# Mutations at the interface of a minibinder and a bacterial PurE domain

The target, a bacterial PurE domain-containing protein, posed a problem of mixed chemistry. The edge of a β-strand offered backbone hydrogen bonds, while the neighbouring helices displayed hydrophobic side chains bordered by lysine and glutamate. A binder had to cover the nonpolar surface without leaving polar groups buried and unpaired. All structures and binding effects described here were predicted by a model, and experiments might show otherwise.

Target sequence: MEVVIAGAGGAAHLPGMISALTSVPVIGVPIETKTLKGLDSLLSIVQMPAGIPVPTVAIGKPGAINAALAAISILGNKYPEIEKKLENFRIKQTKSIKKIPINEQ

Starting binder: DDEYDEEIVFGSDPSGRVYTLRLPLLGGGTIRFYAPPDFPRESARAIVRVAREFSDFPDDAPYRFEYVPPQ

Predicted structure:
Amino acid sequence: MEVVIAGAGGAAHLPGMISALTSVPVIGVPIETKTLKGLDSLLSIVQMPAGIPVPTVAIGKPGAINAALAAISILGNKYPEIEKKLENFRIKQTKSIKKIPINEQ
Amino acid sequence: DDEYDEEIVFGSDPSGRVYTLRLPLLGGGTIRFYAPPDFPRESARAIVRVAREFSDFPDDAPYRFEYVPPQ
Repeated sequence: MEVVIAGAGGAAHLPGMISALTSVPVIGVPIETKTLKGLDSLLSIVQMPAGIPVPTVAIGKPGAINAALAAISILGNKYPEIEKKLENFRIKQTKSIKKIPINEQ
Repeated sequence: DDEYDEEIVFGSDPSGRVYTLRLPLLGGGTIRFYAPPDFPRESARAIVRVAREFSDFPDDAPYRFEYVPPQ
């Protein structure tokens, strides 16, 4: 099983082109641009016509990280080793969250 | 990094070059990453870093990009 991650620049329609040519899931990652700060990249992939879906993440590096984790989650539905490792990843993430009392700054 | 400066040069696509990377994961799942030439390296490295945590690849293995022609 395969999941695709595809980046999109300003005028580039790469995620939509790939989604139109394959049945595998395609996750689009919009790139931050100088002129519109990635809004043009984002619109080029979320505005695909009905029947050509491109699930899309946030602009930039945070979105790229989450695209990888989303692809891993999809693959975890089929591959038990991936699912188990993702579960451990989320446990570590939860343990790293600190509780700050109201009176502490 | 000298080995990271060596790029896989792809053929001329009128809209620009497209790079791809296959990231095999535990149990046989695969992430395929397609990047336009202007994709930020830090974002690409972040994708690879996350995927490597779910793979059997050695941490020091270089990643390689290859041209994927339009279908």

The binder's second strand paired with the target strand, its second helix lay against the target helices, and the loop between them reached target I31. Each variant was made from the current lead and compared with it. Residues belong to the binder unless marked as the target's.

## The paired strand and the helical face

The first variant was G29F/I31F/F54I. On the second strand, G29 had grazed target M1, L75, Y79 and I82, and I31 had rested on target I5 and A71. On the helix, F54 had sat among target I72, K85, L86 and F89. The variant ranked far lower than the start. F29 met target Y79 and I82, F31 met target I5 and I72, and I54 kept its predecessor's partners, but T30 lost its backbone hydrogen bonds to target M1 and V3. The added bulk may have prised the strands apart at this end.

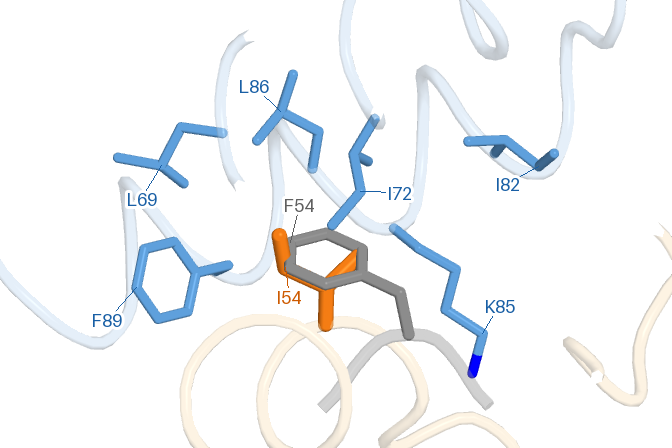
F54I is shown near target I72, K85, L86 and F89, with the old side chain gray, the new one orange and target residues blue. Here and below, any dashes link polar atoms that lie close in one sampled model; the description keeps to bonds found in a majority of the models.

G28V/D38Q/A46V altered strand residue G28, which had brushed target M1 and Y79, loop residue D38, which had brushed target G9 and I31, and helix residue A46, which had lain against target K61 and I65. It scored far below the lead. No reliable complex was predicted, leaving the cause unresolved.

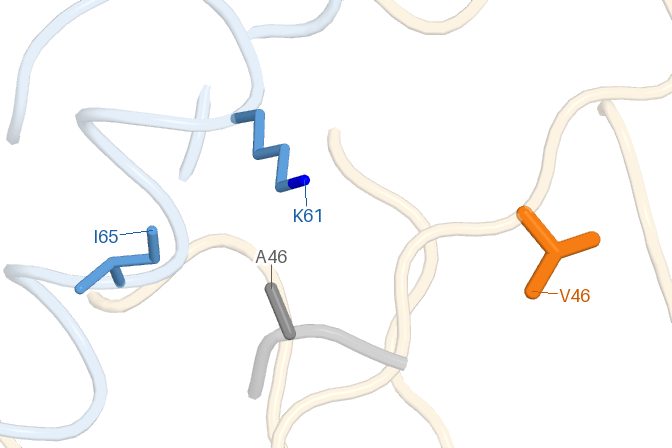
A46V is overlaid on the earlier design's pose beside target K61 and I65.

F39M/F54L replaced two aromatic rings: F39 in the loop, which had covered target G7, V29 and I31, and F54 against the target helices. The pair was expected to hurt binding. M39 retained only target I31, L54 lost target K85, and the hydrogen bond from the E53 backbone to that lysine disappeared. Reduced packing may have outweighed a new salt bridge between D56 and target K85.

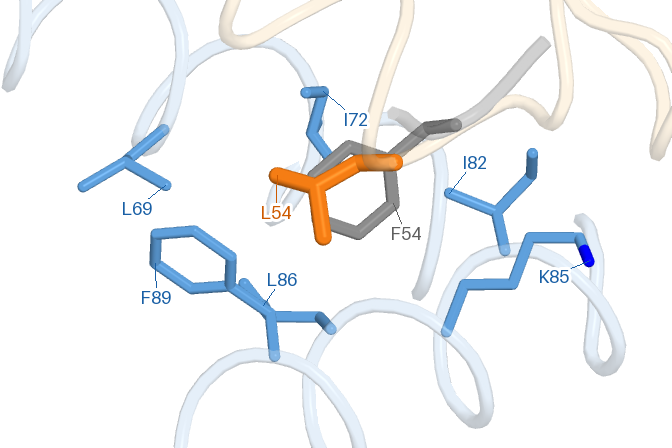
F54L is shown among target I72, K85, L86 and F89.

In F33E/Y34V/E53Y, strand residue F33 had touched target I5, and the E53 backbone had bonded to target K85. Y34 had contacted target V4, A6 and I18 while pairing with the backbone of target I5 and G7. This variant ranked far lower and could not be placed with confidence. A carboxylate beside nonpolar target I5 was a plausible cause, though it was not tested alone.

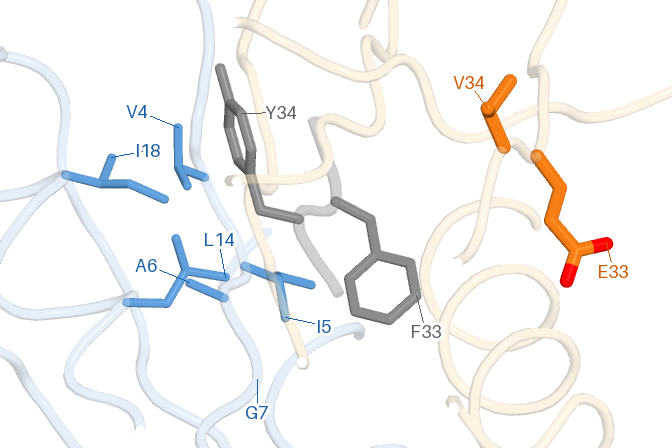
Y34V and F33E are overlaid on the earlier pose near target V4, I5, A6 and I18.

G29A/Y34F/Y67N added a methyl group at the lightly contacting G29, removed the hydroxyl from Y34 on the paired strand, and changed a loop residue with no lasting target contact. It scored about level with the lead. A29 reached target L75 and Y79, and F34 preserved the tyrosine's contacts, suggesting that the hydroxyl was dispensable.

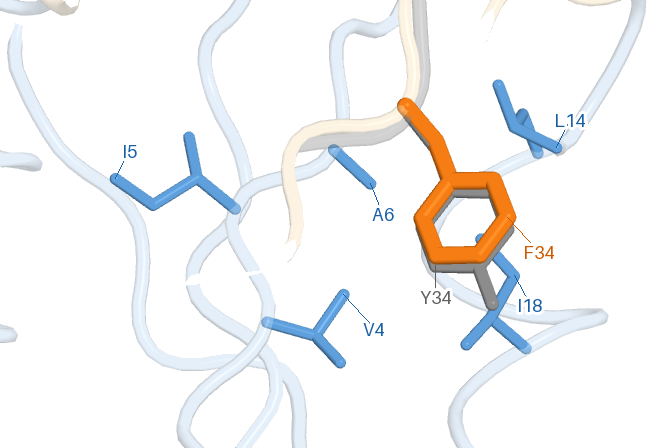
Y34F is shown with target V4, A6, L14 and I18.

F33L/Y34I put aliphatic side chains in place of the rings that had covered target V4, I5, A6 and I18. The ranking was essentially unchanged. L33 still touched target I5, and I34 met target V4, L14 and I18 with its backbone pairing intact. Hydrophobicity apparently mattered more here than aromaticity.

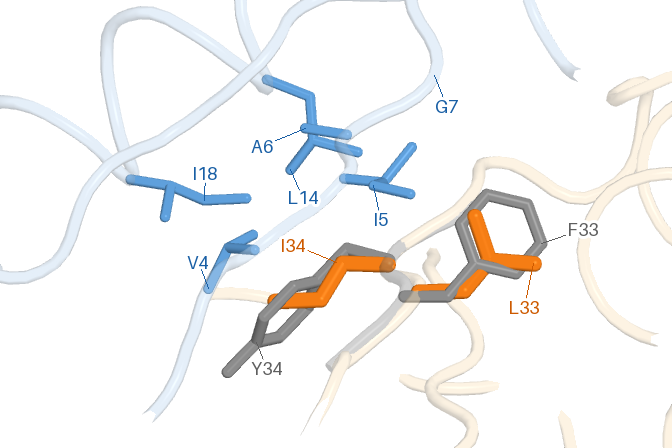
Y34I and F33L are shown against target V4, I5, L14 and I18.

## The charged rim and adjoining contacts

T30R/V50E/E53R changed both strand and helix. T30 had touched target E2 and paired with target M1 and V3, V50 had rested on target A68 and L69, and E53 had bonded through its backbone to target K85. The variant scored above the start and became the current lead. R30 kept the pairing and formed a salt bridge with target E2, E50 lay against target I65 and A68, and R53 added contact with target F89. Charge pairing and arginine's long side chain may both have contributed, but no mutation was isolated.

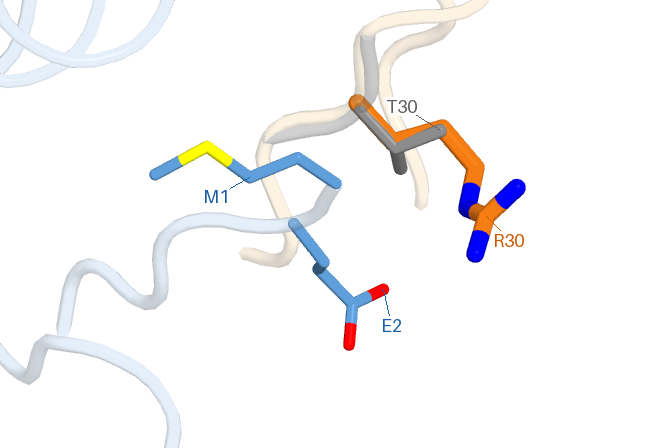
T30R is shown beside target M1 and E2.

I31L/R53L altered the residue on target I5 and A71 and the arginine next to target K85 and F89. Little change in binding was expected. L31 traded target A71 for target V3, while L53 kept the arginine's contacts, so position 53 did not seem to need a charge. The R30 salt bridge was lost without an evident net cost.

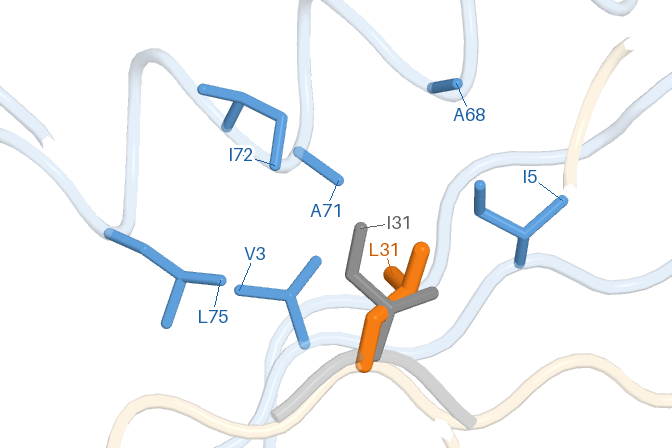
I31L is shown among target V3, I5, A71 and I72.

L25Y/R30N replaced a first-strand leucine that had touched target I82 and the arginine paired with target E2. It ranked lower than the lead. Y25 made no steady target contact, N30 kept the backbone pairing without the salt bridge, and R53 lost its bond to target K85. Since losing the bridge had already been tolerated, disturbed packing around position 25 seemed the likelier cause.

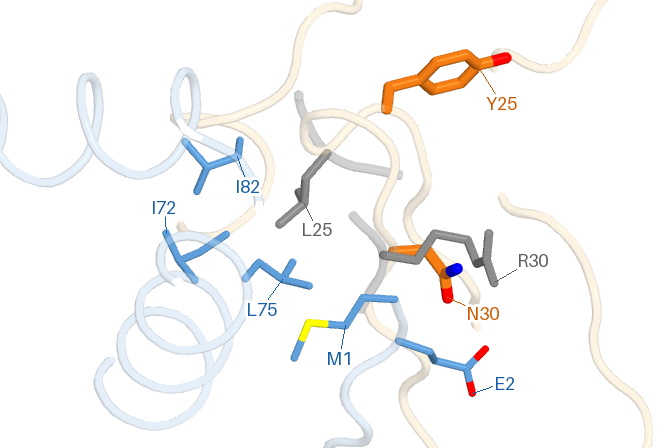
R30N and L25Y are shown with target M1, E2, L75 and I82.

F39V/R53K shortened the loop residue spanning target G7, V29 and I31 and exchanged the arginine beside target K85 and F89. The variant ranked alongside the lead. V39 held only target I31, and K53 merely skimmed the arginine's partners, suggesting that neither original side chain was essential.

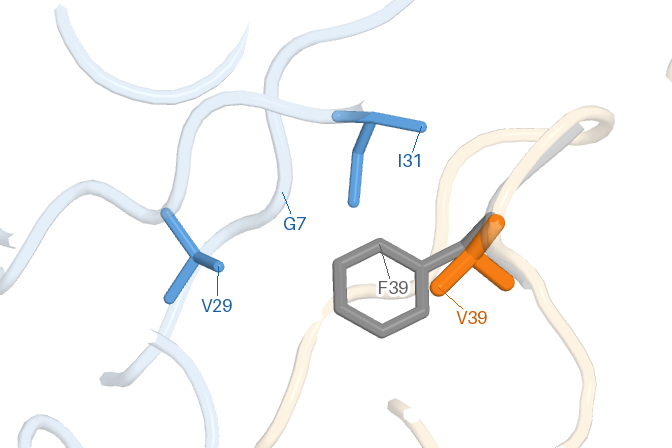
F39V is shown near target G7, V29 and I31.

Both mutations of E42S/E50D lay in the helix, where E42 had made glancing contact with target K61 and E50 had leaned on target I65 and A68. Together they were expected to hurt binding severely, and no dependable pose emerged. The shorter aspartate may have held its charge too near the nonpolar surface or weakened the helix.

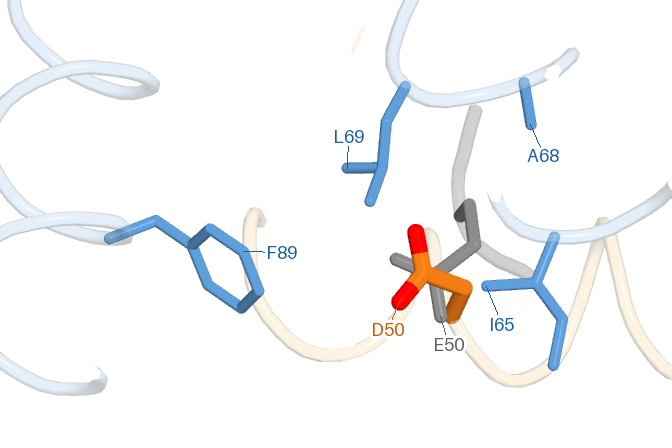
E50D is shown with target I65, A68, L69 and F89.

I31E/R32E/A35D made the paired strand acidic. I31 had contacted target I5 and A71, and A35 had grazed target L14. R32 had formed a salt bridge with target E2 and backbone bonds with target V3 and I5. The variant scored far below the lead, with no credible placement. Burial of charge at position 31 and repulsion from target E2 were both reasonable explanations.

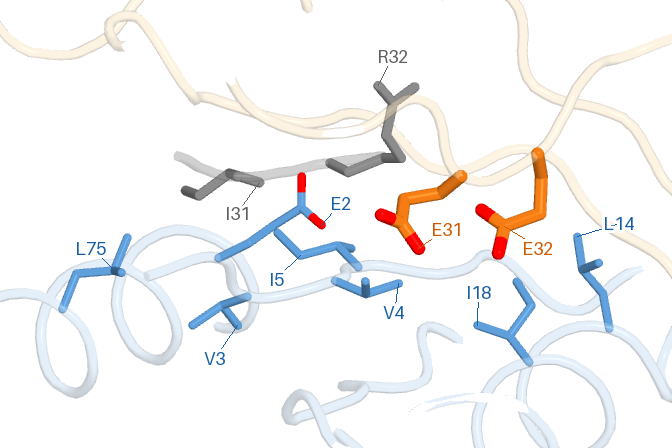
R32E and I31E are overlaid on the earlier pose near target E2, V3 and I5.

R30F/A46K replaced the arginine bridging to target E2 and lengthened the alanine facing target K61 and I65. It was expected neither to help nor to hurt appreciably. F30 packed against target E2 with the backbone bonds preserved, and K46 kept the alanine's partners. Thus position 30 apparently did not require a charge, nor position 46 a small residue.

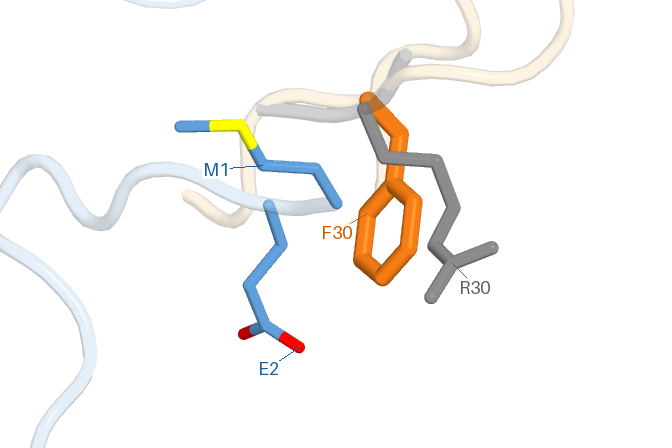
R30F is shown next to target M1 and E2.

## The connecting loop and the ends of the strand

D2P/F39M combined a mutation near the N-terminus, where D2 had no steady target contact, with replacement of the ring over target G7, V29 and I31. It ranked higher and became the current lead. M39 touched only target I31, which P36 now also reached as D38 withdrew, and P2 made no lasting contact. The loop may have settled more favourably, but the contacts did not clearly explain the gain. The result also cast suspicion on F54L in the earlier F39M/F54L variant.

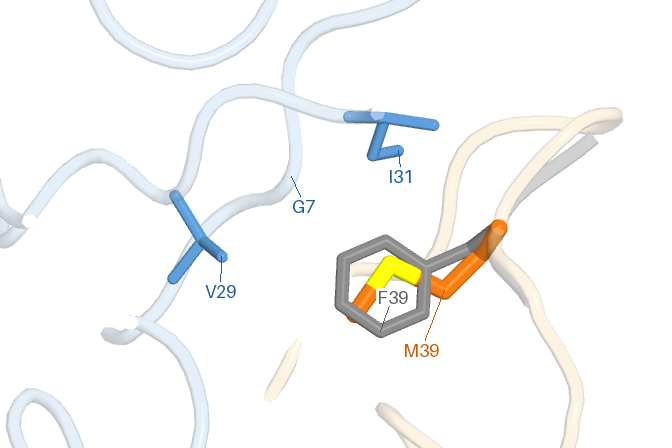
F39M is shown with target G7, V29 and I31.

G29L/E42P/E50D changed the glycine near target L75 and Y79, the glutamate skimming target K61, and the glutamate on target I65 and A68. This combination ranked far lower, and its binding mode was uncertain. Both variants carrying E50D had now fared badly, as had both with a bulky residue at position 29. Proline could also have distorted the helix, so the causes could not be separated.

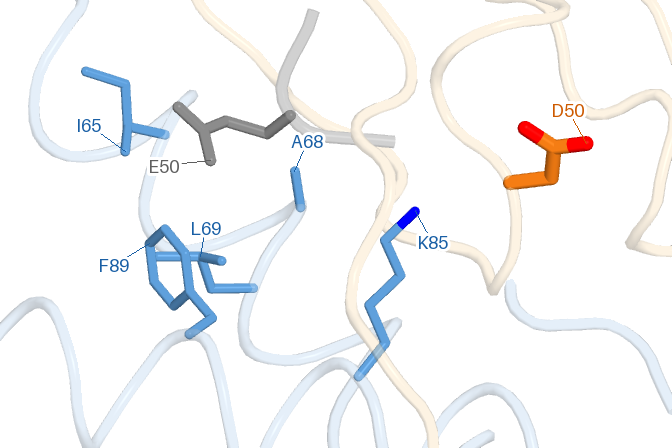
E50D is overlaid on the earlier pose beside target I65, A68 and L69.

R32K/P36L/F54H altered a salt-bridge partner of target E2, the loop proline on target G7, L14 and I31, and the ring among target I72, K85, L86 and F89. It scored far below the lead and yielded no trustworthy complex. Polar histidine probably suited that largely hydrophobic patch poorly, although losing proline's rigidity or arginine's reach could also have mattered.

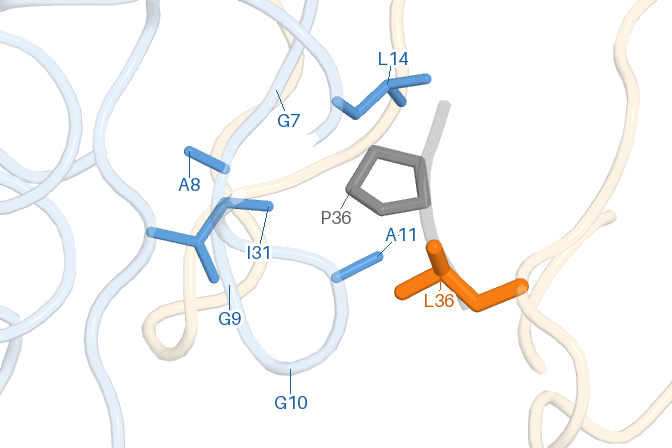
P36L is overlaid on the earlier pose near target G7, L14 and I31.

G29A/R64P changed the glycine bordering target L75 and Y79 and a loop arginine with no steady target contact. The variant was expected to hurt binding. A29 again met target L75 and Y79, and M39 gained target V29, but R30 lost its salt bridge and P36 lost target L14. Because G29A had been tolerated in an earlier background, an indirect effect of P64 on the fold seemed plausible.

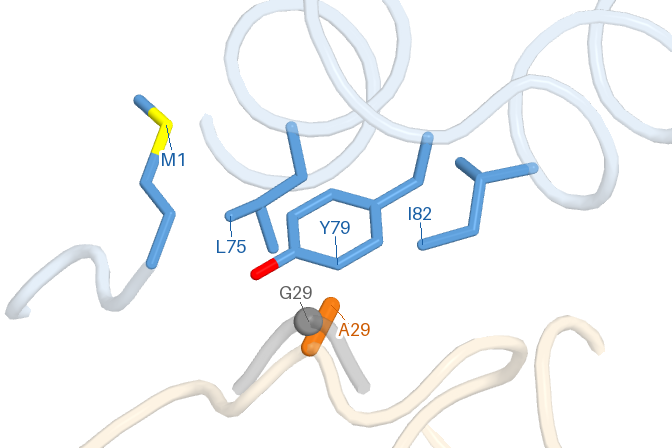
G29A is shown among target M1, L75, Y79 and I82.

## The interface as a whole

The best design carried D2P/T30R/F39M/V50E/E53R. It ranked far higher than the start, and its interface was predicted with confidence.

Final binder: DPEYDEEIVFGSDPSGRVYTLRLPLLGGGRIRFYAPPDMPRESARAIVREARRFSDFPDDAPYRFEYVPPQ

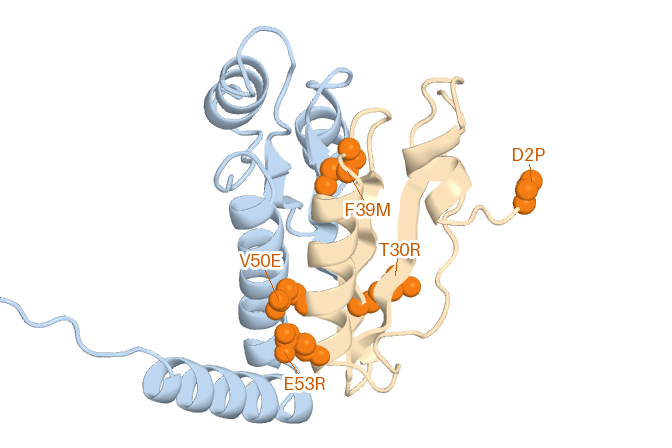
The final complex is shown with the target pale blue, the binder pale orange and side chains that differ from the start as orange spheres.

The predictions favoured a strand whose positions 30, 32 and 34 paired with the backbone of target M1 to G7. Hydrophobic side chains suited positions 31, 33 and 34, with aliphatic replacements tolerated. Arginines at 30 and 32 complemented target E2, although the charge at 30 was dispensable. Against the target helices, the favoured designs kept L25 and F54 and combined E50 with a long side chain at 53. Every variant replacing F54 ranked lower, though always with other mutations present. In the loop, P36, M39 and P40 gathered around target I31, and position 39 needed no aromatic ring.

The features to avoid, inferred from combined mutations, were acidic residues along the paired strand, bulk beyond alanine at position 29, aspartate at 50, and new prolines at 42 or 64.